Designing a minibinder against gamma-glutamylcyclotransferase

Our target is a gamma-glutamylcyclotransferase from Gammaproteobacteria.

The target sequence is: MPSVTNYYFGYGSNLSKDQMFVRCPESSYLTSGRLSDYSWFINTRGYASIRQNLNDFVLGEIFTLTGKDIELLDIYESVAEGMYEKFIMSVSTLNGDIDCLVYVATDNENGQPQAEYIERINHGIKSANLPSAYVQKSIRPFIPES

The starting binder, our first reference, is: QMTEEERFAALRKASAILKDRFGFSPREITKLLDAPESYFDPDFIERVIRGEYSPEELKEALEAVKNRPLPN

A model of the two together, with the target as the first chain:
Amino acid sequence: MPSVTNYYFGYGSNLSKDQMFVRCPESSYLTSGRLSDYSWFINTRGYASIRQNLNDFVLGEIFTLTGKDIELLDIYESVAEGMYEKFIMSVSTLNGDIDCLVYVATDNENGQPQAEYIERINHGIKSANLPSAYVQKSIRPFIPES
Amino acid sequence: QMTEEERFAALRKASAILKDRFGFSPREITKLLDAPESYFDPDFIERVIRGEYSPEELKEALEAVKNRPLPN
């Protein structure tokens, strides 16, 4: 095991494995995951978040992070500024449930994505190979194909 | 056009060069490589690998991006 490791569930632009390496250089992709009872959306700041919604779900990717990776990611998520908050959530995988770090925006209202972010999300969808049914139902109401 | 695996290898190599040869911190490397003019431009990554940028050019690129708000 690395010196410090947490499991992280990414559901936004961090679905892209390239972007995760750039932002968290010691991270490693582990597996895909499913977070039950949440819905995906774009908030008023134009970025992805999730909110509780019984019987809905969010698909994403699980990475291992070191302590240094988490420090960098907290800065990216503007945790100190109160833009995203950190939670531990149980995420389902093919090999059982994993307790993962999940970032959830404090802004819980629907908005419109910024143009650069649309490109990053579509890149992440491809990198994660998300099922087309999920993408059409959960992502496309907010993110057009690019 | 690079495959995804070739791009990963290039990113790892460019990151190592920025750290080992130019002395950039992990945060500085992230800011350089995550900026859209770098991230969506495979020629930038390849030029770093081939040693085609001076330290002054890379510091200039870093200055252009280091005060931008971070995207999520």
């Amino acid at each position: 095991m690395p010196s410090v490791t947490n499991y992280y569930f990414g559901y936004g632009s961090n679905l892209s494995k390239d972007q995760m390496f750039v932002r968290c250089p010691e991270s490693s992709y582990l597996t895909s995951g499913r977070l039950s009872d949440y819905s995906w959306f774009i908030n008023t700041r134009g970025y992805a978040s999730i909110r509780q919604n019984l019987n809905d779900f969010v698909l994403g990717e699980i990475f291992t992070l070191t302590g240094k990776d988490i420090e960098l990611l907290d800065i990216y998520e503007s945790v100190a500024e109160g833009m995203y908050e950190k939670f531990i959530m149980s995420v389902s995988t093919l090999n059982g449930d994993i307790d993962c770090l999940v970032y959830v925006a404090t802004d819980n209202e629907n908005g419109q994505p910024q143009a650069e972010y649309i490109e990053r999300i579509n890149h992440g969808i491809k990198s994660a190979n998300l099922p087309s049914a999920y993408v059409q139902k959960s992502i496309r109401p907010f993110i057009p194909e690019s | 056009q690079m495959t995804e695996e070739e791009r990963f290898a290039a990113l790892r190599k460019a990151s190592a060069i920025l750290k080992d040869r130019f002395g950039f911190s992990p945060r500085e490397i992230t800011k350089l490589l995550d900026a859209p003019e770098s991230y969506f431009d495979p020629d930038f990554i390849e030029r770093v690998i081939r040693g085609e940028y001076s330290p002054e050019e890379l510091k200039e690129a870093l200055e252009a991006v280091k005060n931008r708000p971070l995207p999520n």

Every structure here is modelled, and every verdict on binding is a prediction from those models rather than a measurement.

We begin with the binder mutations R12H and L70Y, which leave predicted binding about where it was. In the reference, R12 on the first helix rests against the target's F21, and L70 in the tail lies against the target's Y76. The model cannot place the mutant reliably, so we cannot say what the new rings touch. We keep the reference.

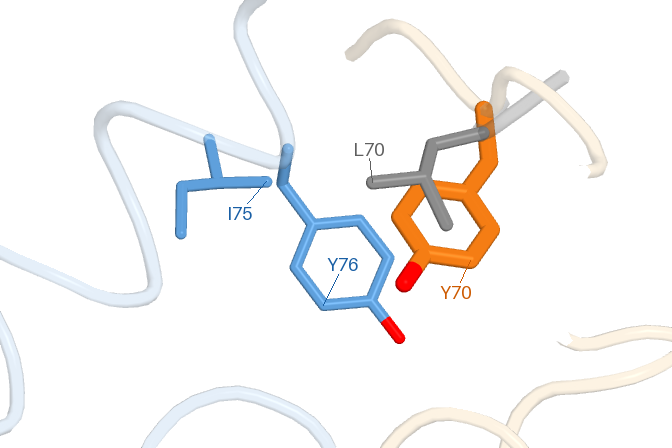
L70Y near the target's I75 and Y76, with the old side chain gray, the new one orange and target residues blue. Here and below, any dashes link polar atoms that lie close in one sampled model; the description keeps to bonds found in a majority of the models.

Next, R12Y with F40W gives a predicted loss. The binder's F40 sits in a loop against the target's E119 and R120. Tryptophan may be too bulky there, or tyrosine may be a poor substitute for arginine, but the pose is too uncertain to tell. Neither is kept.

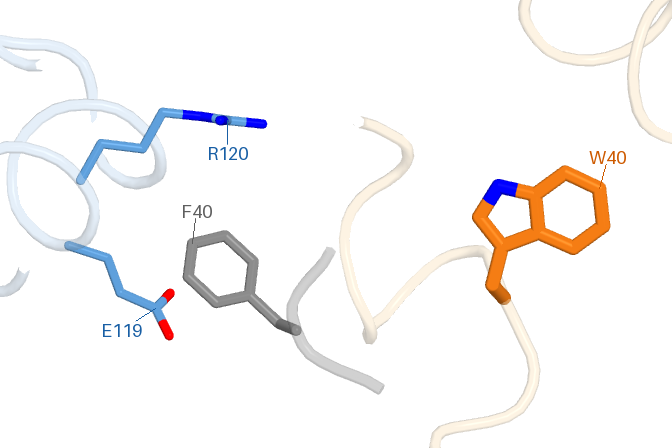
F40W laid onto the earlier design's pose, beside the target's E119 and R120.

R12S on its own is also a predicted loss, and we drop it. The placement is again unreliable, but this time a single position is responsible. Serine is probably too short to reach the target's F21 as arginine does.

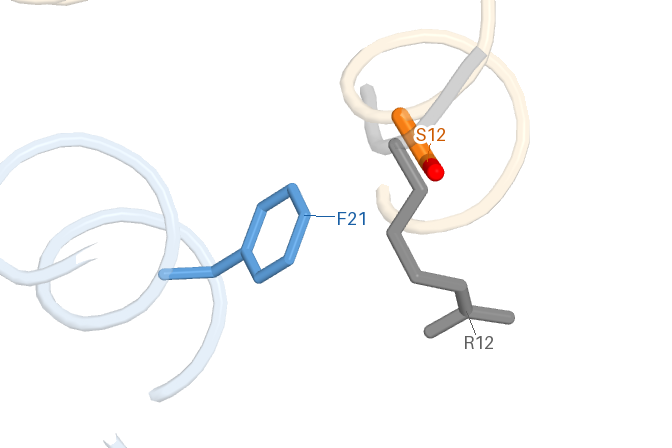
R12S beside the target's F21.

Combining D34N with F40Y brings a predicted loss, so the reference stands. D34, on the binder's second helix, forms salt bridges with the target's R23 and R120. Asparagine has a similar shape but no charge, which would plausibly weaken that attraction. With no dependable pose, though, we cannot clear the tyrosine of blame.

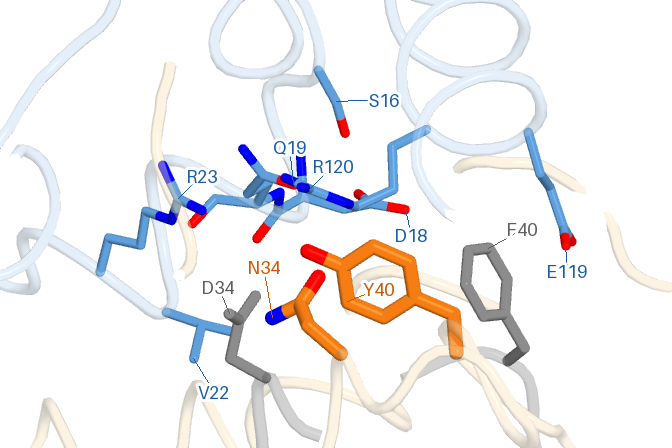
D34N and F40Y among target residues including D18, Q19, R23, E119 and R120.

R7F and F8Q together make no real predicted difference. The binder's R7 has a salt bridge to the target's D18, whereas F7 merely touches it. Position 8 shifts from the target's K17 and D18 to its F21. Elsewhere, the binder's R68 pairs with the target's E116, which may offset some of what is given up. We take neither mutation.

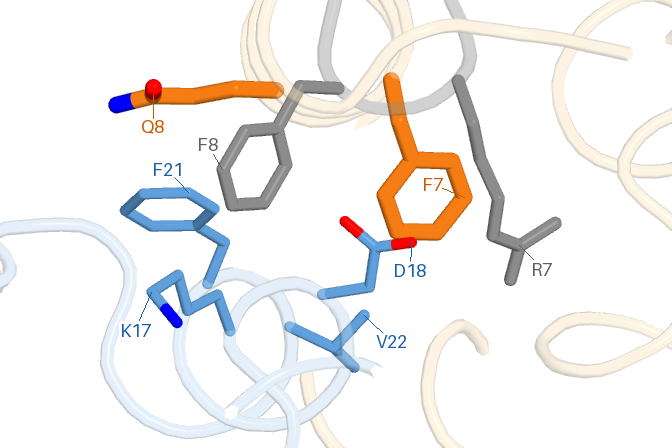
F8Q and R7F with the target's K17, D18, F21 and V22.

With L11F, we get a predicted gain. Leucine on the first helix touches the target's D18, F21 and V22, and phenylalanine settles against just F21 and V22, a hydrophobic patch that plausibly suits a ring. The tail shifts too: the binder's R68 pairs with the target's E116, and the backbone of binder L70 hydrogen-bonds to target R23. The benefit may therefore be partly indirect. This becomes the reference.

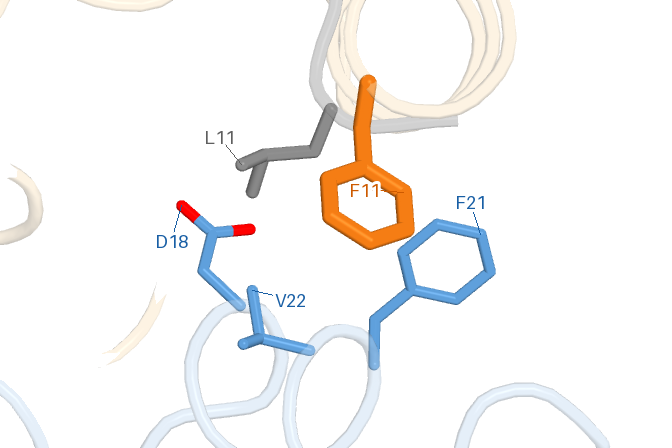
L11F against the target's D18, F21 and V22.

Now we make F8H, D34E, L70M and N72Q at once, and the result is a predicted gain. H8 still touches the target's F21 and adds a hydrogen bond to its D18, which phenylalanine cannot offer. E34 preserves the salt bridges to the target's R23 and R120. M70 lies along the target's R23 and Y76, where leucine had been facing E116 and R120.

At the binder's tip, Q72 gives up asparagine's hydrogen bonds to the target's Y11 side chain and its S13 and A48 backbone. It bonds instead to the target's Y8 and the backbone of Y11 and G12, so the longer amide seems to fit this polar pocket. We cannot divide up the credit, and all four mutations enter the reference.

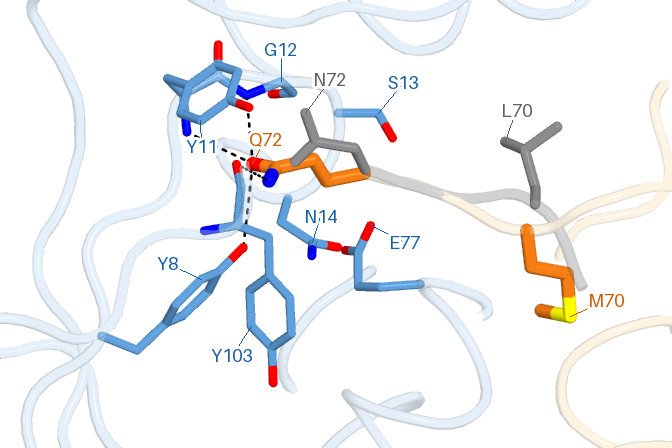
N72Q and L70M, with target residues including Y8, Y11, G12, N14 and E77.

For F11H with P71F, the outcome is a large predicted loss. H11 still meets the target's F21 but leaves D18 and V22. F71 keeps proline's contacts with the target's Y47, M83 and Y84 and adds E77, while the binder's Q72 loses its bonds to the backbone of target Y11 and G12. Histidine may be too polar for its patch, or proline's rigidity may be needed to aim the tip. We discard both.

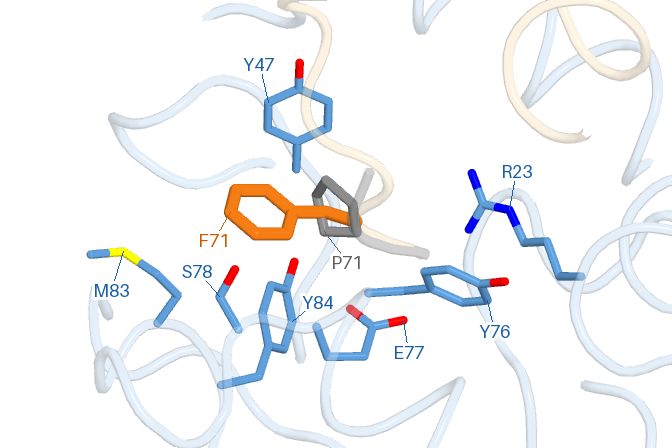
P71F among target residues including Y47, E77, M83 and Y84.

R12K alone produces a large predicted loss and is set aside. Lysine keeps the positive charge, and the reference's arginine only grazes the target's F21, so the contacts do not explain this. The mutant has no trustworthy pose. We can infer only that charge is not all arginine supplies.

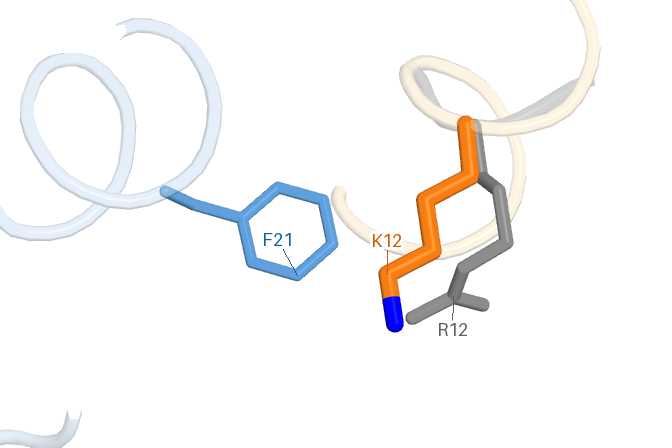
R12K laid onto the earlier design's pose, next to the target's F21.

Pairing P36F with R68M leads to a large predicted loss, and neither stays. The binder's P36 rests against the target's E116, while its R68 sits near the like-charged target R120. Removing that repulsion sounds helpful, but replacing a loop proline may disturb the backbone. The model finds no firm placement, so this remains conjecture.

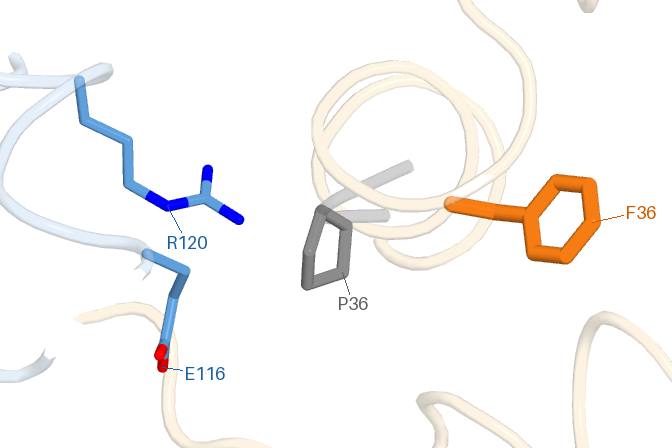
P36F laid onto the earlier design's pose, near the target's E116 and R120.

The set R12K, I17V, P26T and T30Q comes out as a large predicted loss, again with an uncertain pose. In the reference, I17 has no lasting target contact, P26 brushes the target's Y76, and T30 hydrogen-bonds to that tyrosine. Since R12K alone already does comparable damage, we learn little about the others. The reference holds.

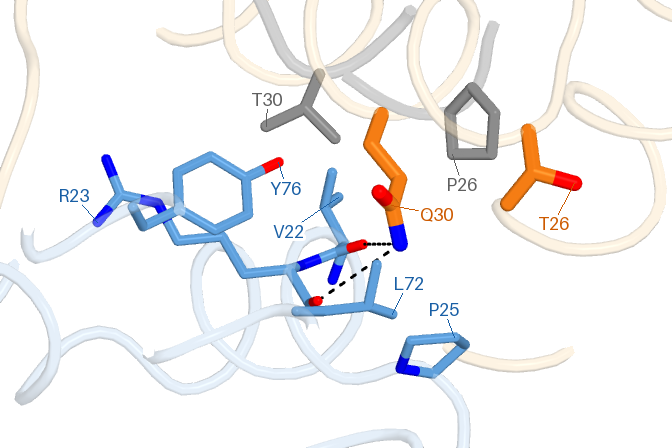
T30Q and P26T near target residues including V22, R23, L72 and Y76.

F11L together with A64G yields a predicted gain, and we adopt both. The restored leucine touches the target's D18, F21 and V22, just as phenylalanine does in the reference. Position 64, on the binder's fourth helix, has no steady target contact before or after. Glycine might loosen the approach to the tail, but the contacts offer no explanation. Leucine and phenylalanine both appear workable at 11, depending on the surrounding sequence.

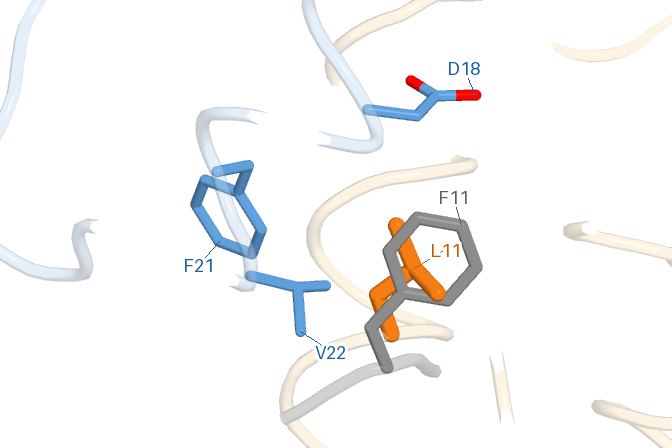
F11L against the target's D18, F21 and V22.

Changing only M70T, we see a predicted loss. Threonine keeps the backbone hydrogen bond to the target's R23, but touches its R120 instead of lying along R23 and Y76. The binder's Q72 also loses its bond to the backbone of target G12. A short, branched side chain probably cannot cover the surface methionine does, so methionine stays.

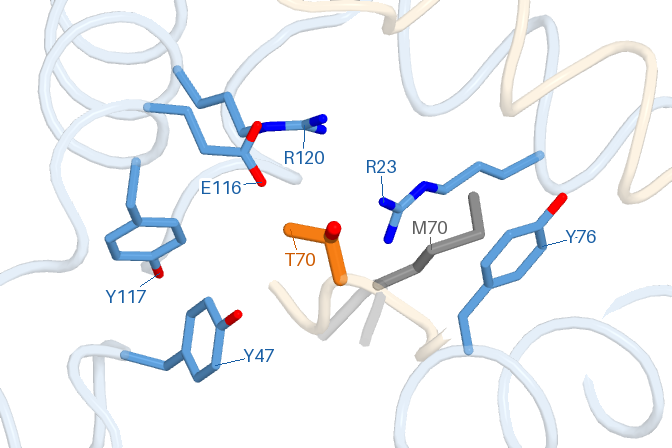
M70T among target residues including R23, Y76 and R120.

E4N, L11I, Y39F and Q72N add up to a large predicted loss and are dropped. In the reference, E4 touches the target's K17, L11 covers the hydrophobic patch, Y39 hydrogen-bonds to the target's Q19, and Q72 occupies the polar pocket. Phenylalanine lacks tyrosine's hydroxyl, and asparagine shortens the tip's reach. Either could matter, but without a reliable pose or separate tests, we cannot single out any mutation.

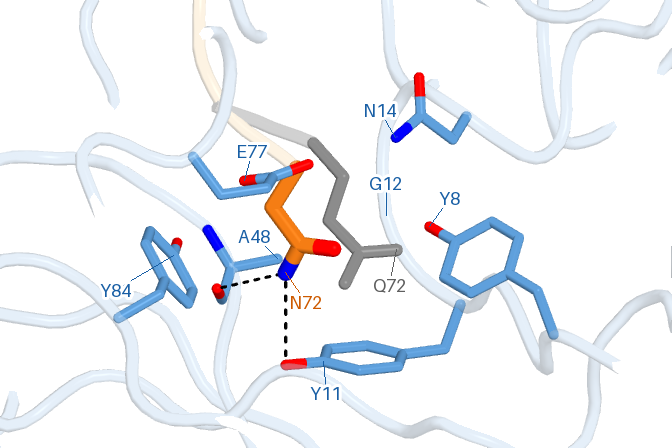
Q72N with target residues including Y8, Y11, G12, N14 and E77.

Introducing F22H and R27V earns a predicted gain, and this is our new reference. Position 22 has no steady target contact with either side chain. On the second helix, R27 touches the target's I75, and valine touches both I75 and Y76. A compact hydrophobic group may suit that surface better than a long charged one, although histidine could be contributing indirectly.

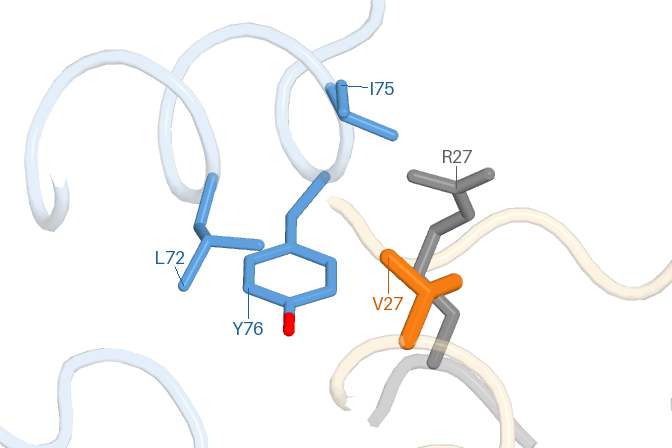
R27V beside the target's L72, I75 and Y76.

T30A leaves the prediction essentially unchanged. Threonine touches the target's R23 and Y76 and hydrogen-bonds to the latter, whereas alanine only skims them and V22. That hydrogen bond seems dispensable here, perhaps because alanine's preference for helices compensates. We stay with threonine.

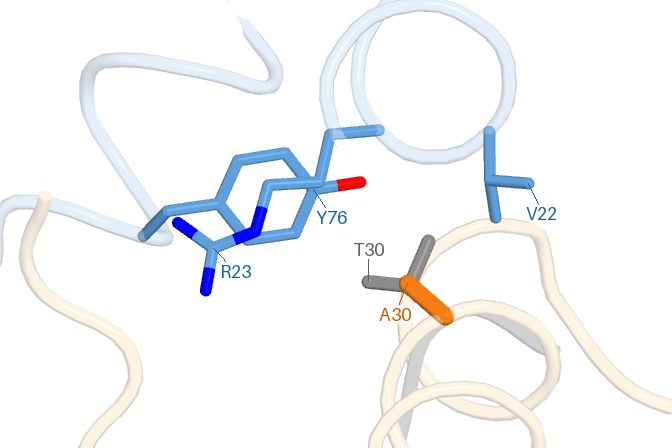
T30A near the target's V22, R23 and Y76.

From A10L and F40L we obtain a predicted gain, and both are carried forward. Position 10 has no lasting target contact either way. F40 by now lies against the target's D18, Q19 and V22, and leucine keeps D18 and Q19, while the binder's E34 adds close contact with the target's R23. The smaller side chain may let its neighbors settle, or L10 may steady the first helix. This design cannot separate the two.

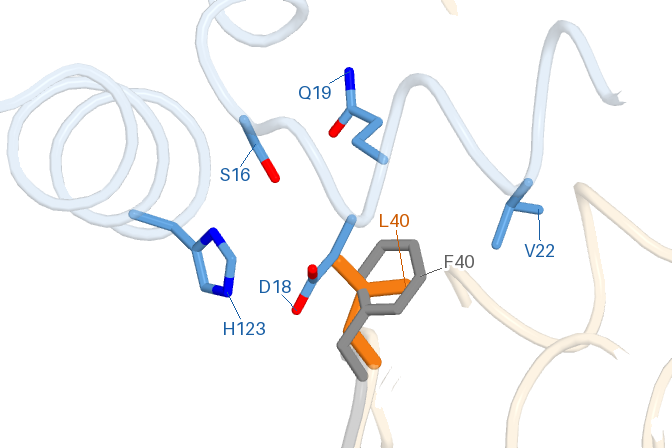
F40L among the target's S16, D18, Q19, V22 and H123.

That last design is the best overall, with a confidently modelled interface and a large predicted gain over the start. It carries F8H, A10L, F22H, R27V, D34E, F40L, A64G, L70M and N72Q.

Its sequence is: QMTEEERHALLRKASAILKDRHGFSPVEITKLLEAPESYLDPDFIERVIRGEYSPEELKEALEGVKNRPMPQ

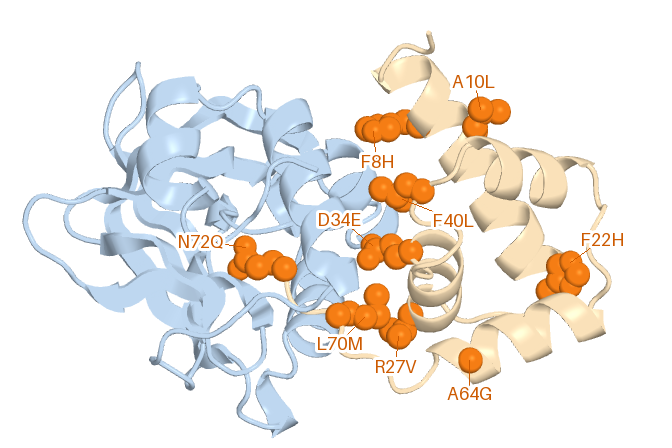
The whole final complex, with the target pale blue, the binder pale orange and side chains that differ from the start as orange spheres.

So what does this target want? Along its D18, F21 and V22, the predictions favor leucine or phenylalanine at binder position 11 and arginine at 12. The best design also meets D18 with histidine at 8 and arginine at 7, though that pair of positions tolerated change early on. On the second helix, the predictions favor an acid at 34 for the target's R23 and R120, and a compact hydrophobic residue at 27 for its I75 and Y76. Position 30 accepts threonine or alanine. The adjoining loop does best with proline at 36, tyrosine at 39 and leucine at 40.

In the tail, the predictions favor methionine at 70 along the target's R23 and Y76, proline at 71 against its Y47, M83 and Y84, and glutamine at 72 bonding into the pocket around its Y8, Y11 and G12. Many of these preferences come from combined mutations and remain tentative. The clearest things to avoid, each a predicted loss on its own, are serine or lysine at 12 and threonine at 70. With less certainty, the predictions also discourage removing the charge at 34, enlarging the ring at 40, putting histidine at 11, or swapping the prolines at 36 and 71 for phenylalanine.